# Tuning a minibinder against a ubiquitin-like protease domain

The target was a protein from Acereae containing a ubiquitin-like protease family domain. Its site consisted of a strand near the N-terminus, the loop following it and several neighbouring helices.

Target sequence: MESVLVPCNTGDHWVLCEVFLKEGKVNLYDSLCDRNGKSDRLKDIPGLLYLLPSILKHAGYYAHMKMPPHTSPFTAENIEPTILPQQDDGYSCGAFVCKYAELILFGIPLSSWMDMFGQKDIPTIRQAMAFEIFVNGELC

The starting design, a 72-residue minibinder, met this site with a strand, a loop and two helices.

Starting sequence: MRRKAIILVNLPPSGDDEAERIFIARYLRRLARRRGIRVLVDVRPRRSRRRLRDAIRAIVEAVRFLLRRRRR

Co-folded model of the target and the binder:
Amino acid sequence: MESVLVPCNTGDHWVLCEVFLKEGKVNLYDSLCDRNGKSDRLKDIPGLLYLLPSILKHAGYYAHMKMPPHTSPFTAENIEPTILPQQDDGYSCGAFVCKYAELILFGIPLSSWMDMFGQKDIPTIRQAMAFEIFVNGELC
Amino acid sequence: MRRKAIILVNLPPSGDDEAERIFIARYLRRLARRRGIRVLVDVRPRRSRRRLRDAIRAIVEAVRFLLRRRRR
């Protein structure tokens, strides 16, 4: 099963979209969900959800995978903030997005994330990320 | 088993977000390179009315990459 990780800025806020190509769904990771547990960014992507089947058809996905095209728009839901680390400031969303992508790529189960990091860790996380960027620049 | 591609959707800067966009792009490219995954990033500034078209282009490129399985 294949997915595409898409960091998105839909105004003044960064979120992560995890697009599951075969299943026809999008998981949205928003570090700043509202009090009702909803991401305001869900209302910014319906156009993309509607177009994704056509995008996949144009890219040759269905022919390559030997599957029928999706007949409905992709569905989307945000990850519930009760299991997803949340920011408590106005400027850490990029660091959260990077950490979400990292944990997804390392295969760390979502159920573990709340115990692994939160807002209090963001300064240390940003320092570690800056070091990784610096090392990549020196090694290339 | 889940195979991933990471792309940054080519988004316009949001006010003073240019530094954060660059930070995200650099870190995710580093992360993907360490795992042998290609990151497709289009960082061109653009007006908001082209946001969907650029997202579409980036996703098409990501899908084609996943189908081709090319090394970096």

Each candidate was made from, and compared with, the best design up to that point, called the template. All structures and binding outcomes here were computed, not measured.

## 1. P12K

Predicted affinity after P12K improved greatly. In the binder's loop, proline had made no lasting contact. Lysine lay against target T10 and formed a salt bridge with D44, which probably outweighed the like charge of nearby R41. The loop also gained backbone hydrogen bonds to target N9. This candidate became the template.

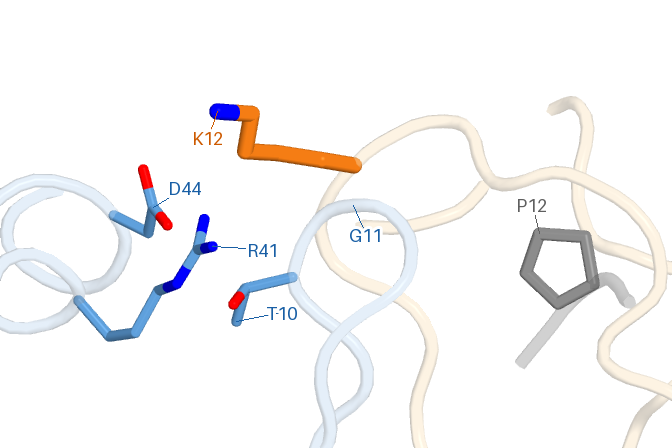
P12K near target T10, G11, R41 and D44, with the old binder overlaid on the new pose (old side chain gray, new orange, target residues blue). The close-ups each come from a single predicted structure, whose polar contacts are dashed; a bond that most other predictions lack is treated as absent in the text.

## 2. L66V

L66V was modelled as an affinity-reducing change. Leucine, in the binder's second helix, had brushed target E2, S3, V4 and L21, while the shorter valine grazed only V4. Even that light coverage may have been useful.

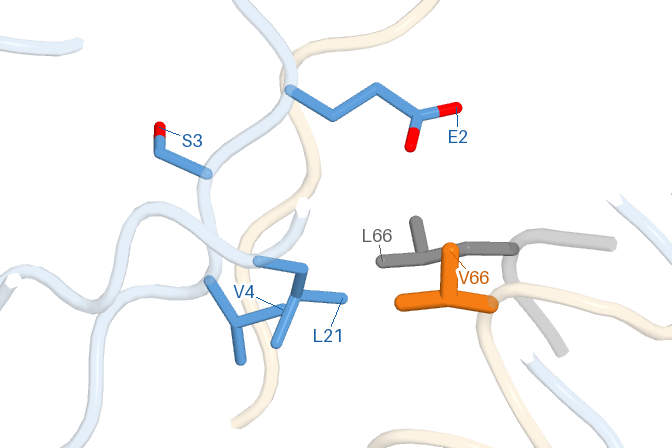
L66V beside target E2, S3, V4 and L21.

## 3. F23L

Swapping in F23L left a weaker predicted binder. Both side chains reached from the first helix to target M129 and I133, but the broad aromatic ring perhaps covered this hydrophobic patch better.

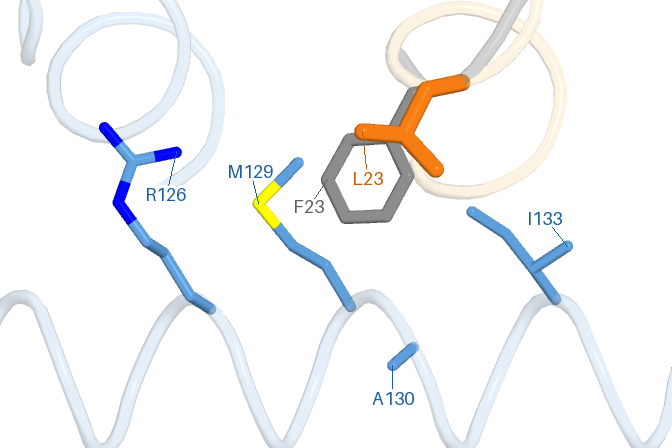
F23L with target R126, M129, A130 and I133.

## 4. R21A

Against the template, R21A computed as negative for binding. Alanine in the first helix still touched target W14, though a methyl group presumably covered less of the ring than arginine's long chain had.

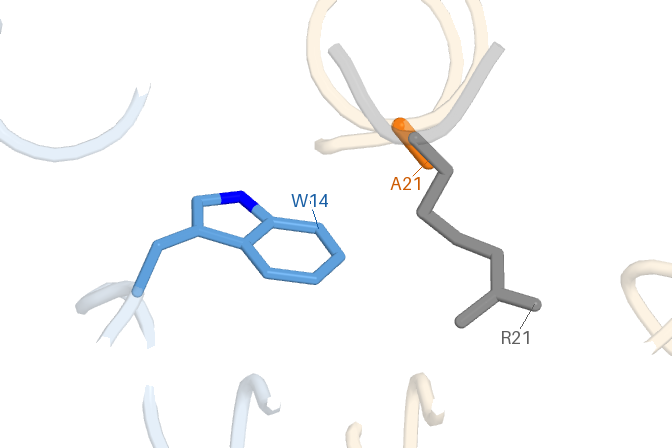
R21A next to target W14.

## 5. R26K/Y27L/I56Y/L66A

Predicted affinity after R26K/Y27L/I56Y/L66A dropped sharply. In the template, binder R26 had touched target I133, Y27 had hydrogen-bonded to target E102, I56 had met target L51 and I55, and L66 had skimmed the target's N-terminus. The candidate could not be placed reliably, so its contacts were unknown and no single substitution could be blamed.

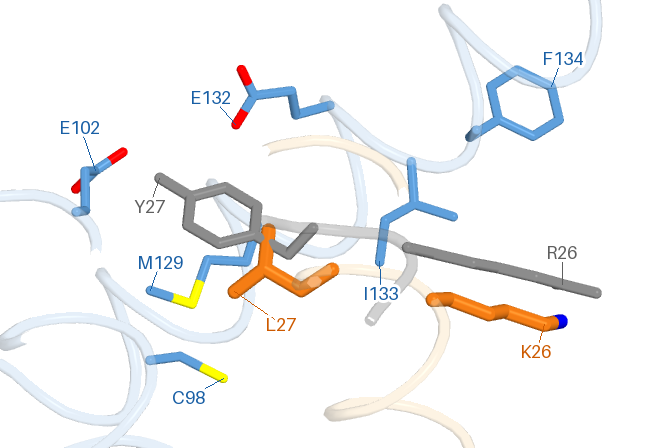
Y27L and R26K with target C98, E102, M129, E132, I133 and F134.

## 6. R2M

The R2M variant was predicted to lower affinity. Neither residue, at the start of the binder's strand, held a consistent contact with the target, so the local contacts did not explain the result.

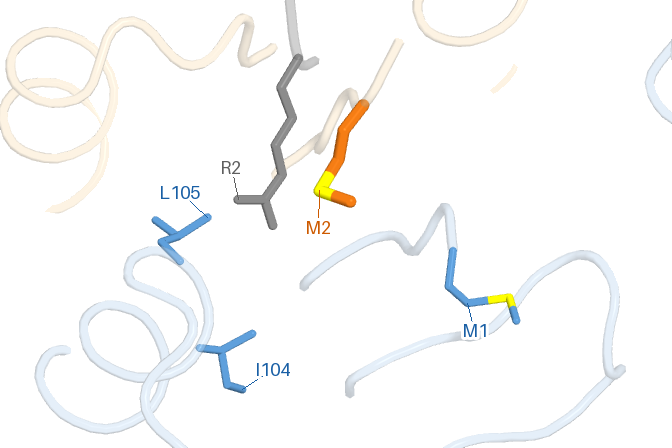
R2M near target M1, I104 and L105.

## 7. Y27R

Introducing Y27R made the binder much weaker in the model. Tyrosine in the first helix had nestled against target C98, M129 and I133 while hydrogen-bonding to E102. Arginine formed salt bridges with E102 and E132 but lost I133. The charge pairs apparently could not replace a ring suited to this partly hydrophobic pocket.

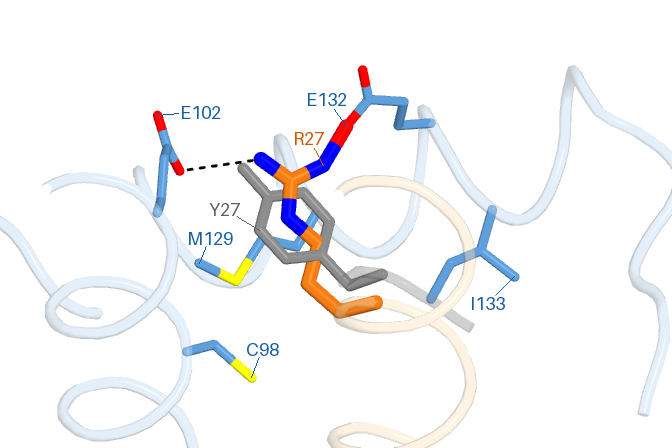
Y27R among target C98, E102, M129, E132 and I133.

## 8. I6Y

For I6Y, the computed outcome was strongly negative. Isoleucine in the binder's strand had rested on target L5 and P7, whereas tyrosine only grazed L5. A compact, branched hydrophobic side chain seemed to fit better.

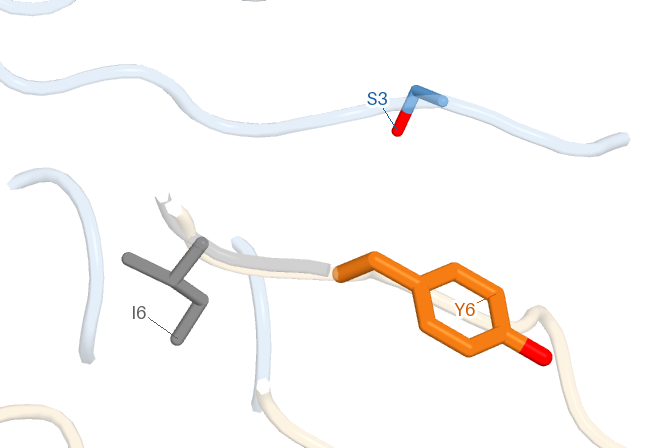
I6Y near target S3, with the old binder overlaid on the new pose.

## 9. L52D

Expected affinity after L52D fell steeply. Leucine in the second helix had leaned on target L51, and aspartate found no regular partner. A carboxylate was probably a poor match for that nonpolar surface.

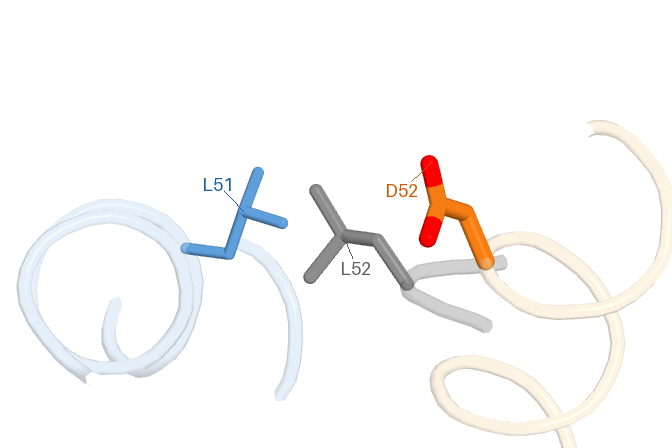
L52D opposite target L51.

## 10. V9A/R26N/Y27A/L67Q

V9A/R26N/Y27A/L67Q was predicted to reduce affinity greatly. Binder A9 lost valine's contacts with the target strand, and A27 lost target E102 and I133. Binder N26 still met target I133, while Q67 traded target Y61 for a hydrogen bond to the G60 backbone. Their separate effects were unresolved.

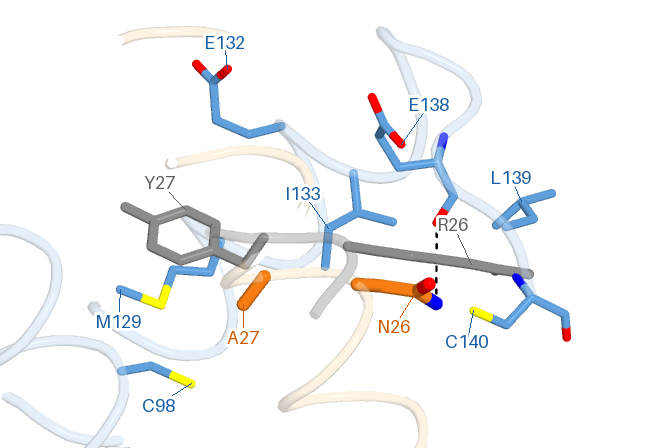
Y27A and R26N with target C98, M129, E132, I133, E138, L139 and C140.

## 11. L67A

With L67A swapped in, modelled binding was far weaker. Leucine, late in the second helix, had covered target Y61 and H64. Alanine kept H64 and hydrogen-bonded to it through its backbone, but missed Y61, as glutamine had. That aromatic neighbour likely called for a sizeable nonpolar partner.

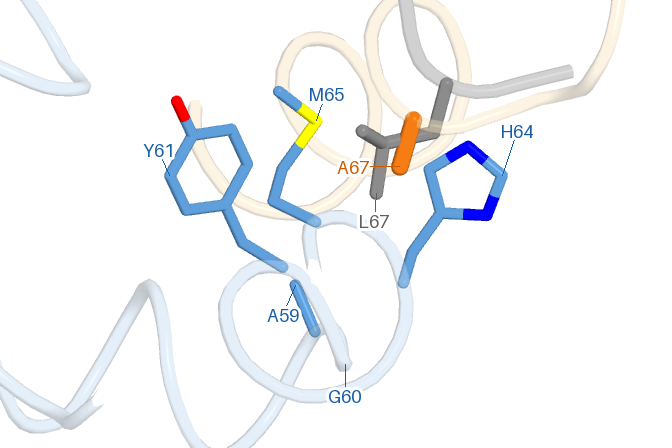
L67A beside target A59, G60, Y61, H64 and M65.

## 12. V9T

Relative to the template, V9T computed as strongly unfavorable. Threonine preserved the loop's backbone hydrogen bonds to target P7 and N9 but lost valine's packing against V6 and C8. The two side chains are similar in shape, so the hydroxyl's polarity was the likely problem.

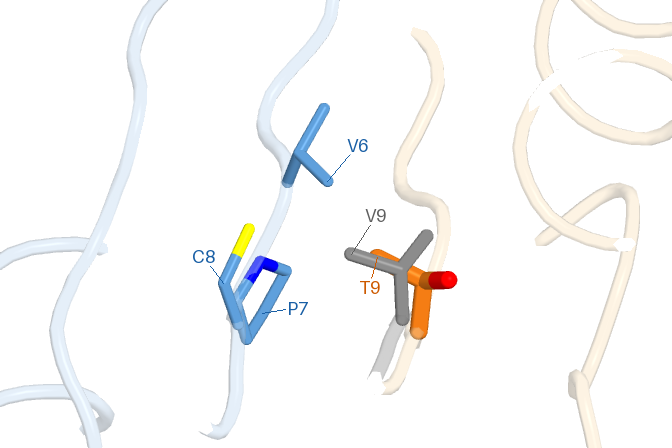
V9T alongside target V6, P7 and C8.

## 13. K12E

Predicted affinity after K12E was much reduced. Glutamate still touched target T10 and made a backbone hydrogen bond with N9, but the salt bridge to D44 vanished. This suggested that acidic D44, more than basic R41, set the preferred charge.

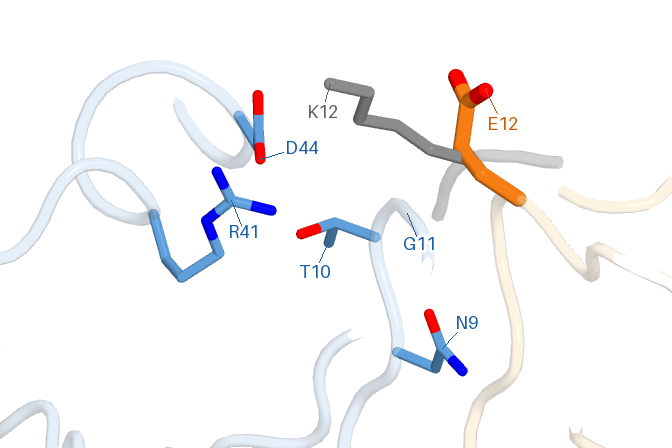
K12E with target N9, T10, G11, R41 and D44.

## 14. A5G

A5G was modelled as a strongly affinity-reducing change. Glycine retained the backbone hydrogen bond to target L5 but lacked the methyl group that had touched V4. Its flexibility may also have loosened the binder's strand.

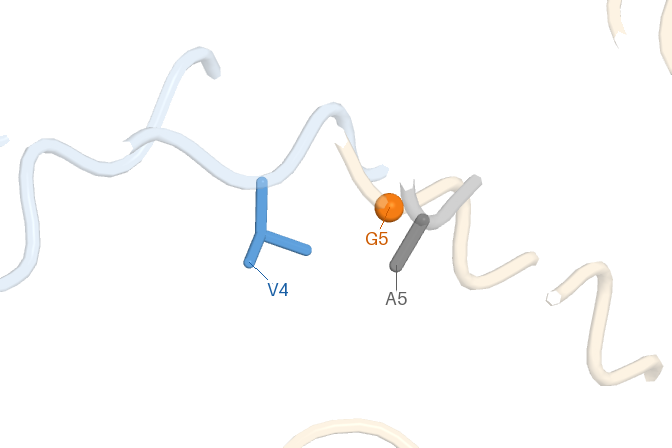
A5G next to target V4.

## 15. I7A/V9I/L31V/I56F

Swapping in I7A/V9I/L31V/I56F gave a stronger predicted binder. Binder A7 kept its backbone bond to target L5, and I9 preserved valine's contacts. Binder V31 held target E102 and F106 but released L105. Binder F56 gave up target L51 and spread across S54, I55 and H58.

The ring's broader footprint might have helped, but no substitution was tested alone, and tyrosine at this position had been part of an unfavorable set. All four were carried into the new template.

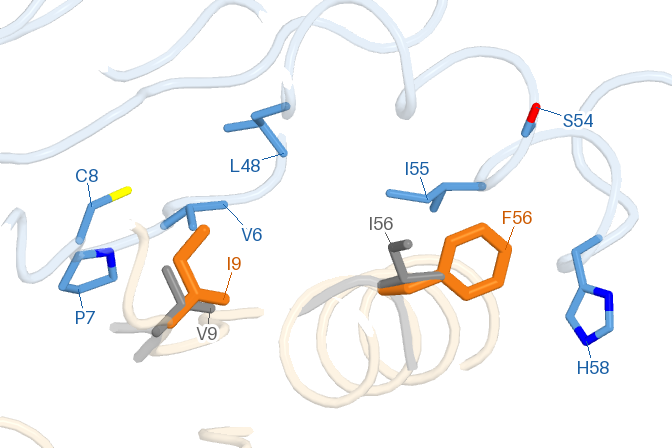
V9I and I56F with target V6, P7, C8, L48, S54, I55 and H58.

## 16. R30E

For R30E, the computed outcome was essentially flat. Glutamate in the first helix kept contact with target N136 but lost arginine's salt bridge to E138, a pairing that evidently contributed little. The template was retained.

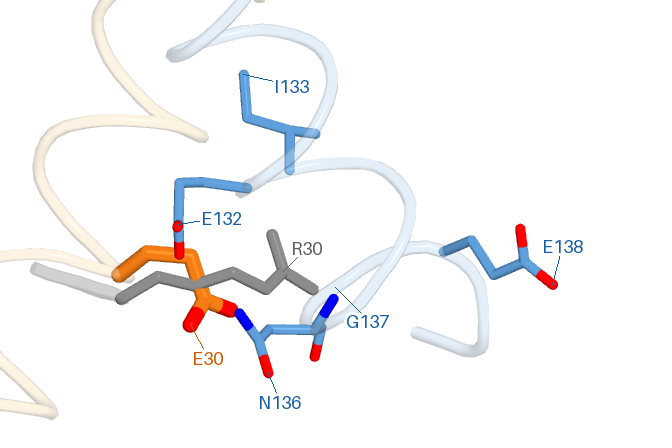
R30E near target E132, I133, N136, G137 and E138.

## 17. I6K

Expected affinity after I6K declined sharply. Lysine only skimmed target S3 and L5, abandoning P7, and binder A5 and A7 lost their backbone bonds to target L5. As with tyrosine, the result pointed to a need for compact hydrophobic packing, which may also have steadied the strand pairing.

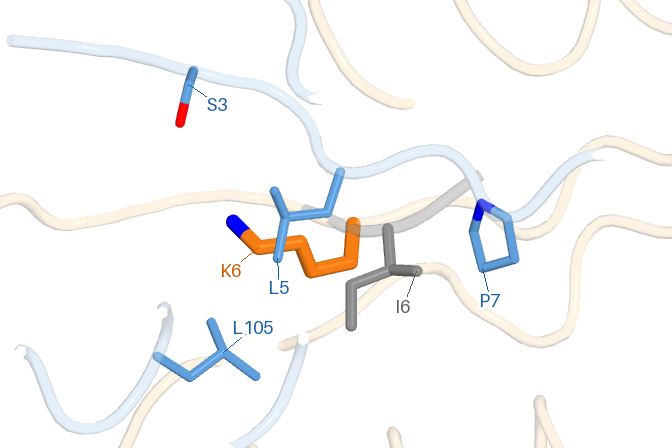
I6K with target S3, L5, P7 and L105.

## 18. N10Q/E20Q/Y27I/V63F

N10Q/E20Q/Y27I/V63F was predicted to cost a great deal of affinity. Binder Q10 made firmer contact with target N9, while Q20 loosened from target W14. Binder I27 lost target E102 and E132. Binder F63 reached target V4, L52 and I55 but left Y61. Losing tyrosine was a plausible cause, given Y27R, though this candidate could not establish it.

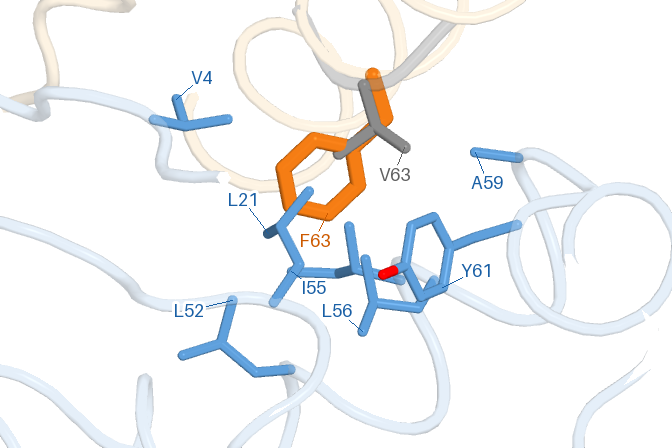
V63F among target V4, L21, L52, I55, L56, A59 and Y61.

## 19. N10Q

On its own, N10Q left the binder stronger in the model. Asparagine in the loop had hardly reached target N9, whereas glutamine settled against it, probably thanks to its extra methylene. The previous candidate's predicted loss therefore seemed to stem from its other substitutions. N10Q was kept.

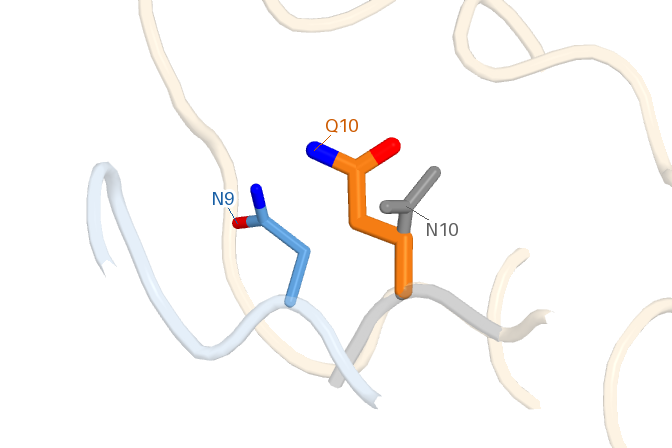
N10Q beside target N9.

## What the target wanted

The best design overall was candidate 19, carrying I7A/V9I/N10Q/P12K/L31V/I56F. It was predicted to bind far better than the starting design, with a confidently modelled interface.

Final sequence: MRRKAIALIQLKPSGDDEAERIFIARYLRRVARRRGIRVLVDVRPRRSRRRLRDAFRAIVEAVRFLLRRRRR

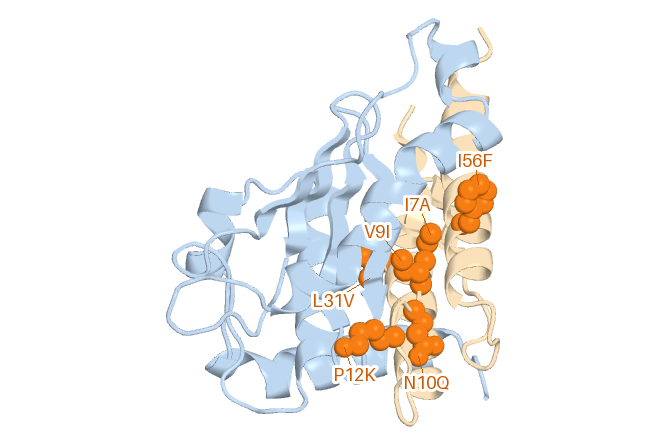
The final complex, with the target pale blue, the binder pale orange and side chains that differed from the start as orange spheres.

Along the target's strand, the predictions favored backbone pairing supported by small or branched hydrophobic side chains: alanine at binder position 5, isoleucine at 6, and valine or isoleucine at 9. In the loop, they favored glutamine at 10 against target N9 and lysine at 12 facing target D44.

In the first helix, they preferred a long side chain at 21 over target W14, phenylalanine at 23 against target M129 and I133, and tyrosine at 27, combining packing with a hydrogen bond to target E102. Position 30 tolerated either charge. In the second helix, they favored leucines at 52, 66 and 67, while phenylalanine at 56 had support only as part of a group.

The changes to avoid, according to the predictions, were glycine at 5, aromatic bulk or charge at 6, an acid at 12, and any shortening or added polarity that gave up hydrophobic contact, even in exchange for new salt bridges.